# Fitting a helical minibinder to yeast CHA1

A protein surface that mixes oily and charged groups poses an awkward chemical problem. A binder has to cover the nonpolar patches without cutting nearby charges off from water or a suitable partner. The site considered here, on the catabolic L-serine/threonine dehydratase CHA1 of Saccharomyces cerevisiae, presented such a mixture across its helices and loops.

The target sequence was: SIVYNKTPLLRQFFPGKASAQFFLKYECLQPSGSFKSRGIGNLIMKSAIRIQKDGKRSPQVFASSGGNAGFAAATACQRLSLPCTVVVPTATKKRMVDKIRNTGAQVIVSGAYWKEADTFLKTNVMNKIDSQVIEPIYVHPFDNPDIWEGHSSMIDEIVQDLKSQHISVNKVKGIVCSVGGGGLYNGIIQGLERYGLADRIPIVGVETNGCHVFNTSLKIGQPVQFKKITSIATSLGTAVISNQTFEYARKYNTRSVVIEDKDVIETCLKYTHQFNMVIEPACGAALHLGYNTKILENALGSKLAADDIVIIIACGGSSNTIKDLEEALDSMRKKDTPVIEVADNFIFPEKNIVNLKSA

The starting minibinder, 89 residues long, was: SDPEVQKRIDEFRKRVEEVWKKAQELFDKGNTEEALEILFDLFLEIMKFWEETGDLRFLRIAFEVLYRILKLEEEAPEKIAEEWEKREE

The two are predicted to dock like this:
């Protein structure tokens, strides 16, 4: 596609005893450095086409994320030559603000946290456009069918690559992906449905402790909203999941795994050392299962044979540096972050609340 | 209106149809990436004229090209799924 790349599906050898054949889907090679290019690019392209079909107003794109979603929006707009404005919270790292600005997007720093930035975007930016000339495209970070459709394209590529490598799909015993708001997961399910594989290939959804909304929702048996997000994996740090994500997980064979931040950061640093690729904690959470196949086997409920294939979505991301990860690890070795009990950290969301903490 | 701008509009409309036919032929032969590339090069060329002139007719033509790109991109997964079904048979 013109807004995202076809990415490789390549064999990954993890050090230690062989247990299964791991293949990585390298979404870190996307134009924005993450899978977000697929879904957000698709949303922007389809929305802009719809707007221009009437010929009356020009499209402009608006996002309120200082992370991978905002960067993906800005990157897609650079490629499509569309105006883009991103409002980011004051805590957004300067490196990330600079990356977004370097695409040509306008970046406004406002709000102490996401909800305030999003409110500023809607009330102080979008509300002031000349609506007779401009039609706005609002980019949600995960909860939109066009986003899921765009993400689903990675499954078309995986199926094609398995065929070209003469690998039977019957050997694929699982797909591992990180879960934040659920957009990636929804896209994978939709892609698998296209090939009749959604009932056949289990998905292992990985989260980090402190932002494990998916795991908690499954255990409780209904969607929950976290009061606080305490994990360093900011790309997974949504207070809610998409309702569609919960519905798919009930319908299909999905497993949930929660990894500690310390273990994820160590995995990120280990992977960088061994393979010369910087990854963020959200990606490291999924890759952790490649390093720790016992966790994966427990989640799948079966042992893996040496010729079984497991696909890990290397979701990418550009929110941190090696230095950031090293500093975070040092901080965790110093004690005394209070532990918040899960029972004390969630409520049951109302329908529209899903968008309050997730962009 | 500027006769040079109108001439360029007419040339682009003609060229869109010619490139579209070529792209469809490439796509039908399985050269999907090449089909999309020639359409996207045309899209960017037309967008350049819109940026230079401010004339919305260029923007409209550019997005007609983008719509055709989207149409081909939506058809590609369907072809893969059809080949998959044939192997299942």
């Amino acid at each position: 596609s013109i807004v995202y790349n076809k990415t490789p599906l390549l064999r990954q050898f993890f050090p230690g005893k062989a247990s299964a054949q791991f293949f990585l889907k390298y979404e870190c090679l996307q134009p924005s450095g993450s899978f977000k290019s697929r879904g957000i690019g698709n949303l922007i392209m389809k929305s802009a086409i719809r707007i221009q079909k009437d010929g009356k107003r020009s499209p402009q794109v608006f996002a309120s994320s200082g992370g991978n979603a905002g960067f993906a929006a800005a990157t897609a707009c650079q490629r499509l030559s569309l105006p883009c404005t991103v409002v980011v919270p004051t805590a957004t790292k300067k490196r990330m603000v600079d990356k977004i600005r370097n695409t040509g997007a306008q970046v406004i720093v406002s709000g102490a946290y996401w909800k305030e930035a999003d409110t500023f975007l809607k009330t102080n930016v979008m509300n002031k456009i000349d609506s007779q000339v401009i039609e706005p495209i609002y980019v949600h970070p995960f909860d939109n069918p066009d986003i899921w459709e765009g993400h689903s394209s990675m499954i078309d590529e995986i199926v094609q690559d398995l065929k070209s490598q003469h690998i039977s799909v019957n050997k694929v015993k699982g797909i591992v992906c990180s879960v934040g708001g659920g957009g990636l997961y929804n896209g994978i399910i939709q892609g698998l449905e296209r090939y009749g594989l959604a009932d056949r290939i289990p998905i292992v959804g990985v989260e980090t402790n402190g932002c494990h909304v998916f795991n908690t929702s499954l255990k409780i048996g209904q969607p929950v909203q976290f009061k606080k997000i305490t994990s360093i994996a900011t790309s997974l740090g949504t207070a809610v999941i998409s309702n569609q994500t919960f519905e798919y997980a009930r319908k299909y064979n999905t497993r949930s795994v929660v990894i500690e931040d310390k273990d994820v950061i160590e995995t990120c640093l280990k992977y960088t050392h061994q393979f010369n690729m910087v990854i963020e904690p959200a990606c490291g959470a999924a890759l952790h299962l490649g390093y720790n196949t016992k966790i994966l086997e427990n989640a799948l409920g079966s042992k893996l044979a040496a010729d079984d294939i497991v696909i890990i979505i290397a979701c990418g991301g550009s929110s941190n540096t090696i230095k950031d990860l090293e500093e975070a690890l040092d901080s965790m070795r110093k004690k005394d972050t209070p532990v918040i009990e899960v029972a004390d950290n969630f409520i049951f969301p109302e329908k529209n609340i899903v968008n309050l903490k997730s962009a | 209106s500027d006769p040079e701008v109108q001439k360029r509009i007419d040339e682009f409309r003609k060229r869109v149809e010619e490139v579209w036919k070529k792209a469809q032929e490439l796509f039908d032969k399985g050269n999907t990436e090449e089909a999309l590339e020639i359409l996207f090069d045309l899209f960017l060329e037309i967008m350049k004229f819109w940026e230079e002139t401010g004339d919305l007719r260029f923007l409209r033509i550019a997005f007609e090209v983008l719509y055709r790109i989207l149409k081909l991109e939506e058809e590609a997964p369907e072809k893969i799924a059809e080949e998959w079904e044939k192997r299942e048979e």

Each round applied one or more swaps to the template, meaning the best design so far, and the variant was compared with that template. All the structures and binding outcomes described here came from computation, and none was measured in an experiment.

## Round 1: Phenylalanine 43 to isoleucine

Swapping phenylalanine 43 to isoleucine was expected to give a weaker binder. Phe43, on the binder's second helix, had rested against the target's Leu80. The isoleucine variant could not be placed reliably on the target, so its contacts offered no explanation, although a shorter, branched side chain may have been a poor substitute for a ring. The template stayed as it was.

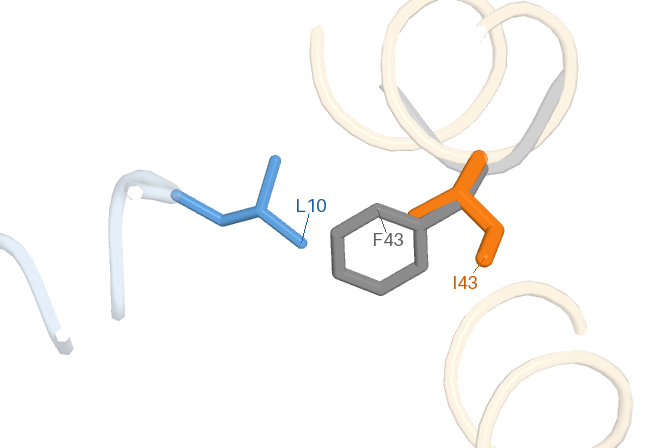
Phenylalanine 43 to isoleucine, with the old binder laid onto the new pose, the old side chain in gray, the new one in orange and target Leu10 in blue. Throughout, dashed lines are the polar contacts of just the one model drawn; the text goes by what most predictions agree on, which may be fewer bonds.

## Round 2: Tryptophan 84 to methionine

Changing tryptophan 84 to methionine also produced a weaker predicted binder, and the swap was dropped. Near the end of the binder's third helix, Trp84 had nestled among target Val159, Val169, Tyr195 and Leu197 and hydrogen-bonded to the backbone of Tyr195. No dependable binding arrangement emerged for methionine, perhaps because it lacks both the broad ring system and its NH donor.

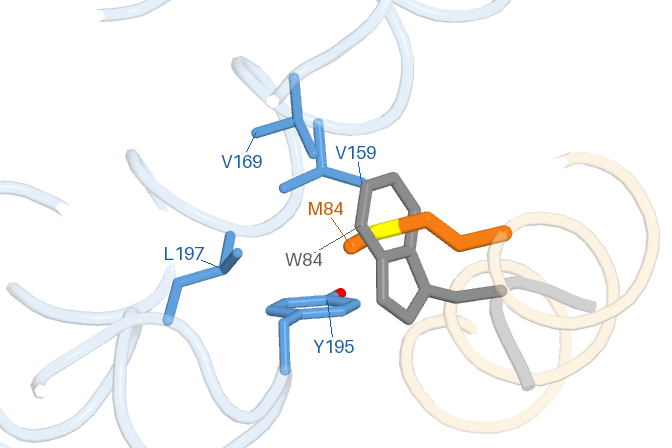
Tryptophan 84 to methionine, beside target Val159, Val169, Tyr195 and Leu197.

## Round 3: Phenylalanine 43 to tyrosine

With phenylalanine 43 changed to tyrosine, the design was expected to be a much stronger binder, and it became the template. The ring now lay against target Ile2 instead of Leu80. Binder Glu51 gained a hydrogen bond to target Ser81, while other contacts disappeared, including the salt bridge from binder Glu83 to target Lys163. Tyrosine keeps the aromatic ring and adds a polar tip, but these contacts did not explain so large a gain.

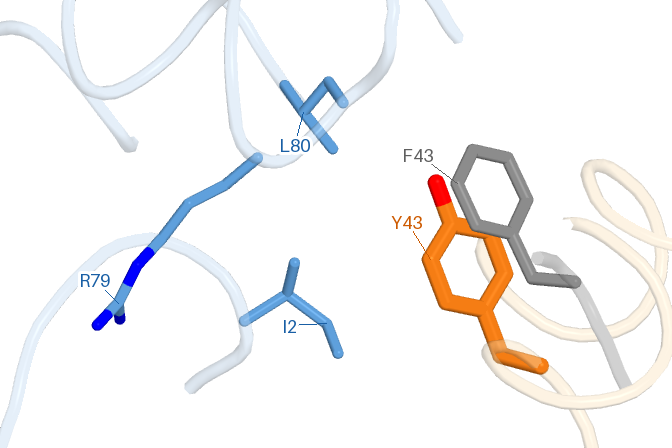
Phenylalanine 43 to tyrosine, with target Ile2, Arg79 and Leu80.

## Round 4: Phenylalanine 63 to leucine

A much weaker binder was predicted for phenylalanine 63 to leucine. On the binder's third helix, Phe63 had covered Ala48, Ile49 and Gln52 of a target helix. Leucine left the binder's position uncertain, suggesting that a smaller oily group could not replace the flat ring. Phe63 stayed.

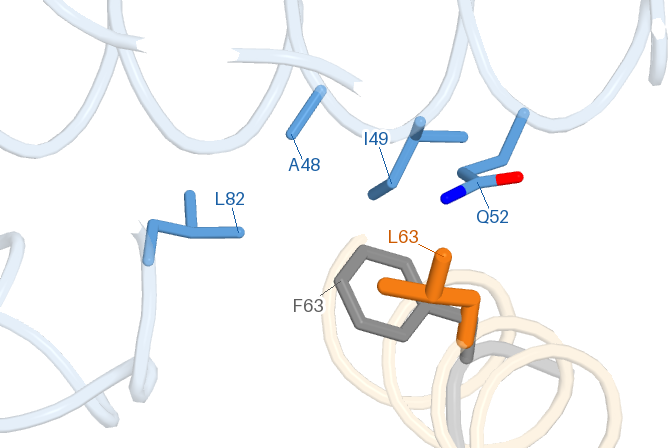
Phenylalanine 63 to leucine, with target Ala48, Ile49, Gln52 and Leu82.

## Round 5: Tyrosine 67 to methionine

The swap of tyrosine 67 to methionine was expected to make a weaker binder and was not kept. Tyr67, also on the third helix, had touched target Ile49, whereas methionine lay against target Lys53. Giving up a nonpolar partner for a lysine whose charge it could not balance may have been a poor trade, though contacts shifted elsewhere too.

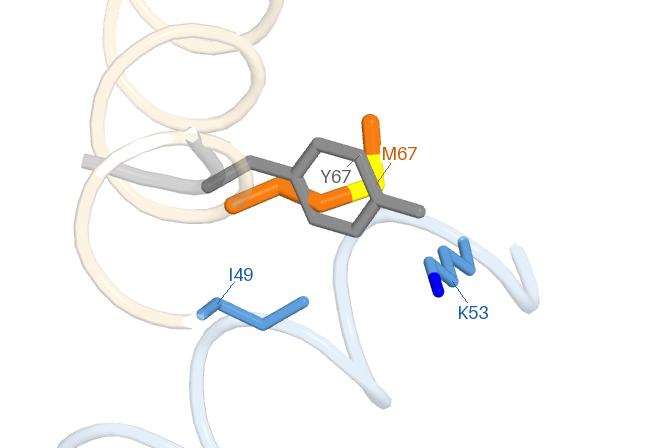
Tyrosine 67 to methionine, near target Ile49 and Lys53.

## Round 6: Tyrosine 43 to alanine

Taking tyrosine 43 to alanine gave a much weaker binder in the prediction, so the template kept Tyr43. The ring that had met target Ile2 was reduced to a methyl group, and no trustworthy placement was found. Together with the isoleucine result, this suggested that the position needed an aromatic side chain.

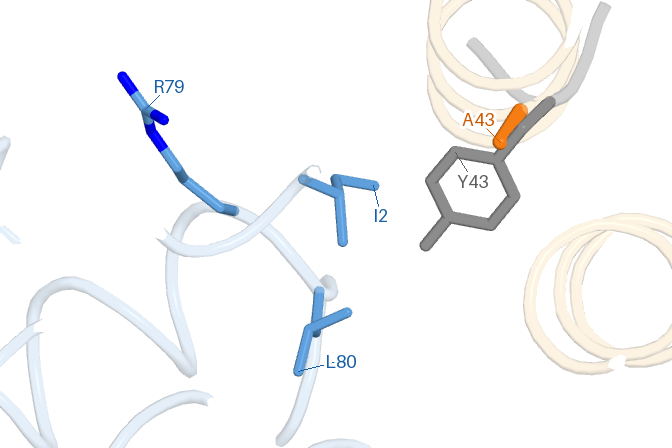
Tyrosine 43 to alanine, with target Ile2, Arg79 and Leu80.

## Round 7: Tyrosine 67 to glutamate

The swap of tyrosine 67 to glutamate was expected to make a much stronger binder and was carried forward. Glu67 preserved the contact with target Ile49 and added a salt bridge to target Lys53. A negative charge plausibly suited this lysine-bearing helix. Elsewhere, binder Tyr43 moved from target Ile2 to Leu80, hydrogen-bonding to its backbone, and binder Trp50 met target Ser58.

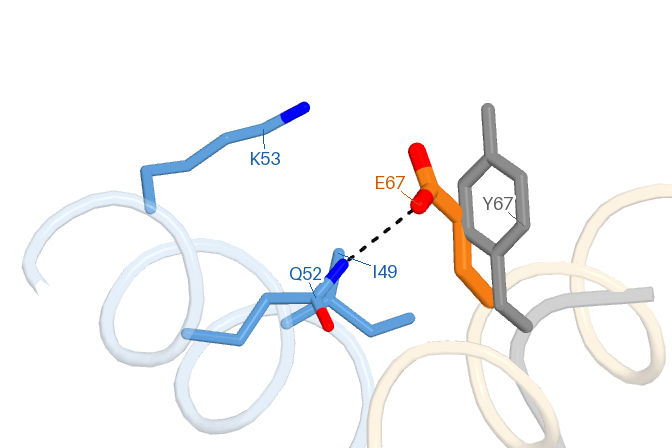
Tyrosine 67 to glutamate, beside target Ile49, Gln52 and Lys53.

## Round 8: Leucine 70 to glutamine and tryptophan 84 to isoleucine

Together, leucine 70 to glutamine and tryptophan 84 to isoleucine yielded a much weaker predicted binder. Midway along the third helix, Leu70 had touched target Met45, Lys46 and Ile49, and the polar glutamine lost Met45. Ile84 met target Gln160 and Lys163, giving up tryptophan's hydrophobic cluster and backbone hydrogen bond. Either loss could have mattered, and neither swap was kept.

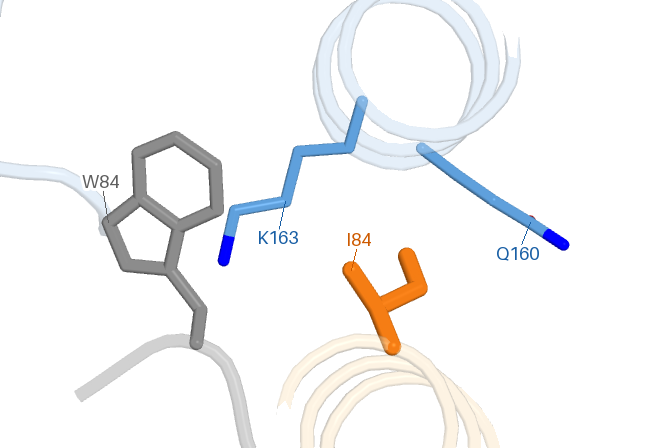
Tryptophan 84 to isoleucine, with the old binder laid onto the new pose, near target Gln160 and Lys163.

## Round 9: Leucine 66 to glycine and alanine 81 to phenylalanine

Pairing leucine 66 to glycine with alanine 81 to phenylalanine was expected to give a weaker binder, leaving the template unchanged. Both sat on the third helix. Leu66 had leaned on target Met45 and Ile49, which glycine only grazed, while Phe81 kept alanine's target partners, Arg194 and Tyr195. Glycine may have left a gap or loosened the helix, but its effect was not isolated.

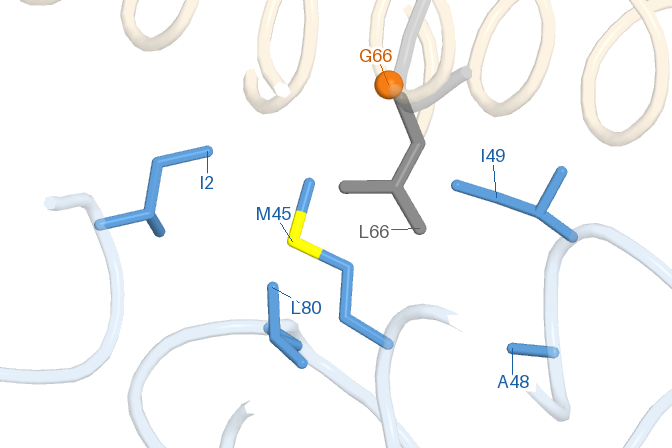
Leucine 66 to glycine, among target Ile2, Met45, Ala48, Ile49 and Leu80.

## Round 10: Proline 77 to arginine and alanine 81 to leucine

A stronger binder was expected from proline 77 to arginine combined with alanine 81 to leucine, and both entered the template. Their target partners did not change: Asp156 for position 77, and Arg194 and Tyr195 for position 81. Binder Ile80 gained a contact with target Asp156. Removing proline may have steadied the third helix, or leucine may have filled space better, but the credit could not be divided. No salt bridge appeared for Arg77.

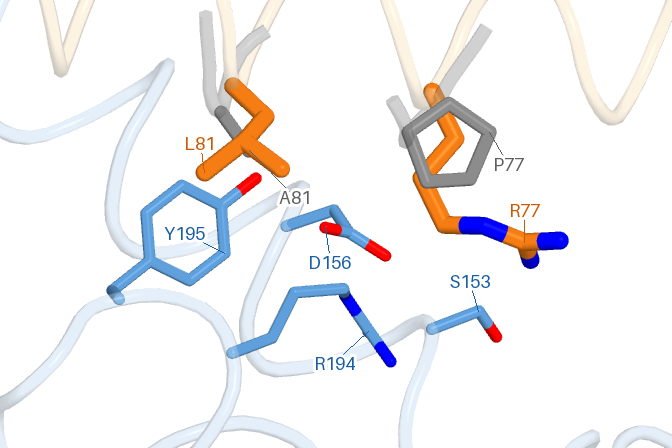
Proline 77 to arginine and alanine 81 to leucine, with target Ser153, Asp156, Arg194 and Tyr195.

## Round 11: Phenylalanine 40 to valine

Changing phenylalanine 40 to valine left the predicted binding strength about the same. Both side chains reached target Ile2 from the second helix, while other contacts came and went. A smaller nonpolar group apparently sufficed here, but the template retained Phe40.

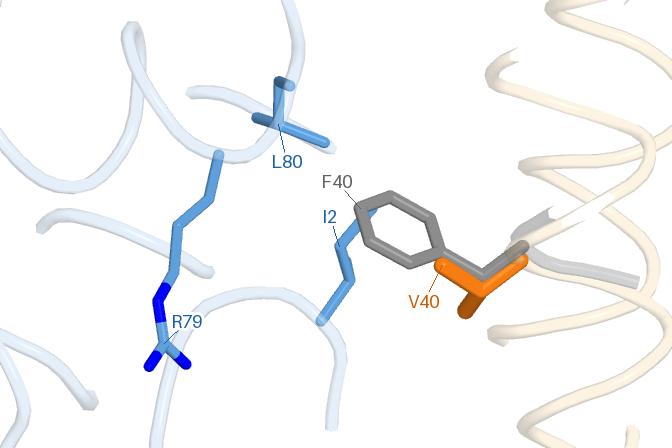
Phenylalanine 40 to valine, with target Ile2, Arg79 and Leu80.

## Round 12: Glutamate 67 to aspartate

After swapping glutamate 67 to aspartate, the binder was expected to be about as strong as the template, which kept Glu67. The shorter acid still touched target Ile49 but lost the salt bridge to Lys53. This suggested that negative charge in the area mattered more than that particular bridge.

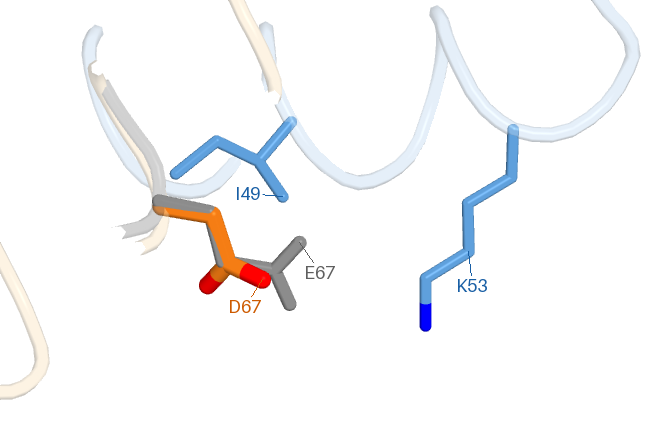
Glutamate 67 to aspartate, near target Ile49 and Lys53.

## Round 13: Leucine 59 to aspartate and arginine 77 to proline

Leucine 59 to aspartate, made alongside arginine 77 to proline, was expected to give a much weaker binder, and the pair was discarded. Early in the third helix, Leu59 had lain against target Gln52 and Ser58, whereas aspartate only hydrogen-bonded to Gln52. Pro77 touched target Asp156, as arginine had. Lost nonpolar contact, the return of a helix-disrupting proline, or both could have been responsible.

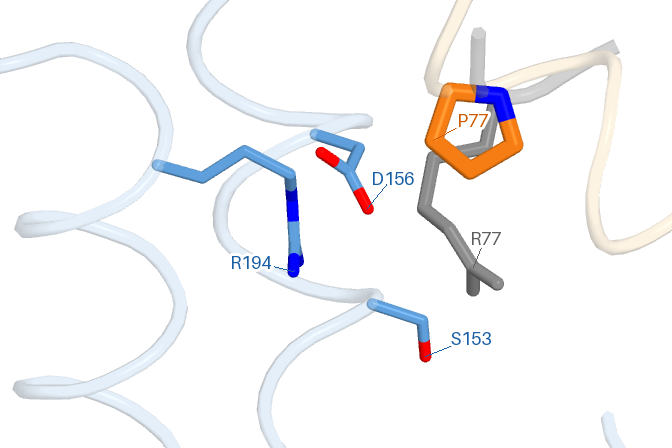
Arginine 77 to proline, with target Ser153, Asp156 and Arg194.

## Round 14: Tyrosine 43 to isoleucine and tryptophan 84 to phenylalanine

Combining tyrosine 43 to isoleucine with tryptophan 84 to phenylalanine produced a much weaker predicted binder, so the template stood. Ile43 touched target Ile2 in place of Leu80, losing the hydrogen bond to that leucine's backbone. Phe84 kept tryptophan's hydrophobic partners but could not bond to the backbone of target Tyr195. Nonpolar contact alone seemed insufficient, although each swap's share remained unknown.

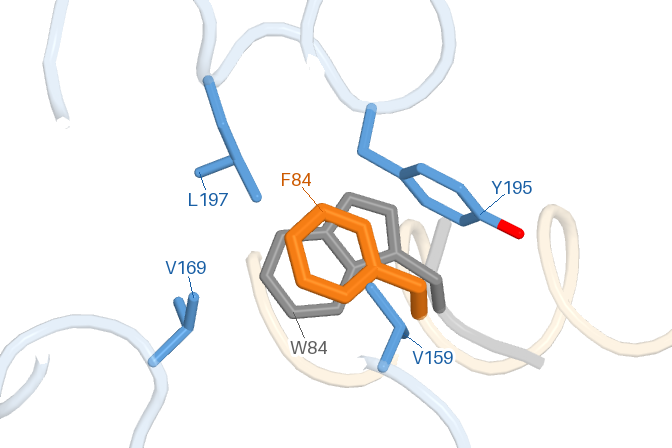
Tryptophan 84 to phenylalanine, among target Val159, Val169, Tyr195 and Leu197.

## What CHA1 wanted from a binder

The best design came from round 10 and was expected to be a much stronger binder than the start. It carried Tyr43, Glu67, Arg77 and Leu81, and its interface was modelled with confidence.

Its sequence was: SDPEVQKRIDEFRKRVEEVWKKAQELFDKGNTEEALEILFDLYLEIMKFWEETGDLRFLRIAFEVLERILKLEEEAREKILEEWEKREE

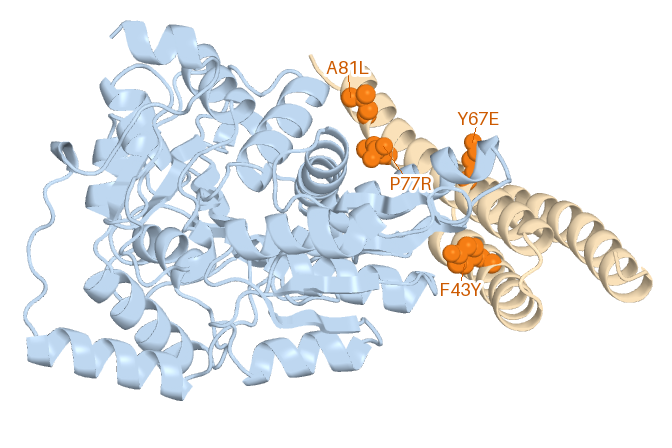
The final complex, with the target in pale blue, the binder in pale orange and side chains that differ from the start as orange spheres.

The predictions favored aromatic anchors on the binder: tyrosine at 43 beside target Leu80, phenylalanine at 63 over target Ala48 and Gln52, and tryptophan at 84 in the hydrophobic cluster around target Tyr195. Tyr43 and Trp84 each paired a ring with a hydrogen bond to the target's backbone. At binder position 67, near target Lys53, they favored an acid of either length, while position 40 tolerated a smaller nonpolar side chain.

Less directly, through paired swaps, the predictions favored leucines at binder positions 59, 66, 70 and 81 and arginine at 77. Those same pairs suggested avoiding glycine or proline within the third helix, and polar replacements for its contacting leucines. The clearest thing to avoid, judging from the single swaps, was removing the ring at position 43, 63 or 84.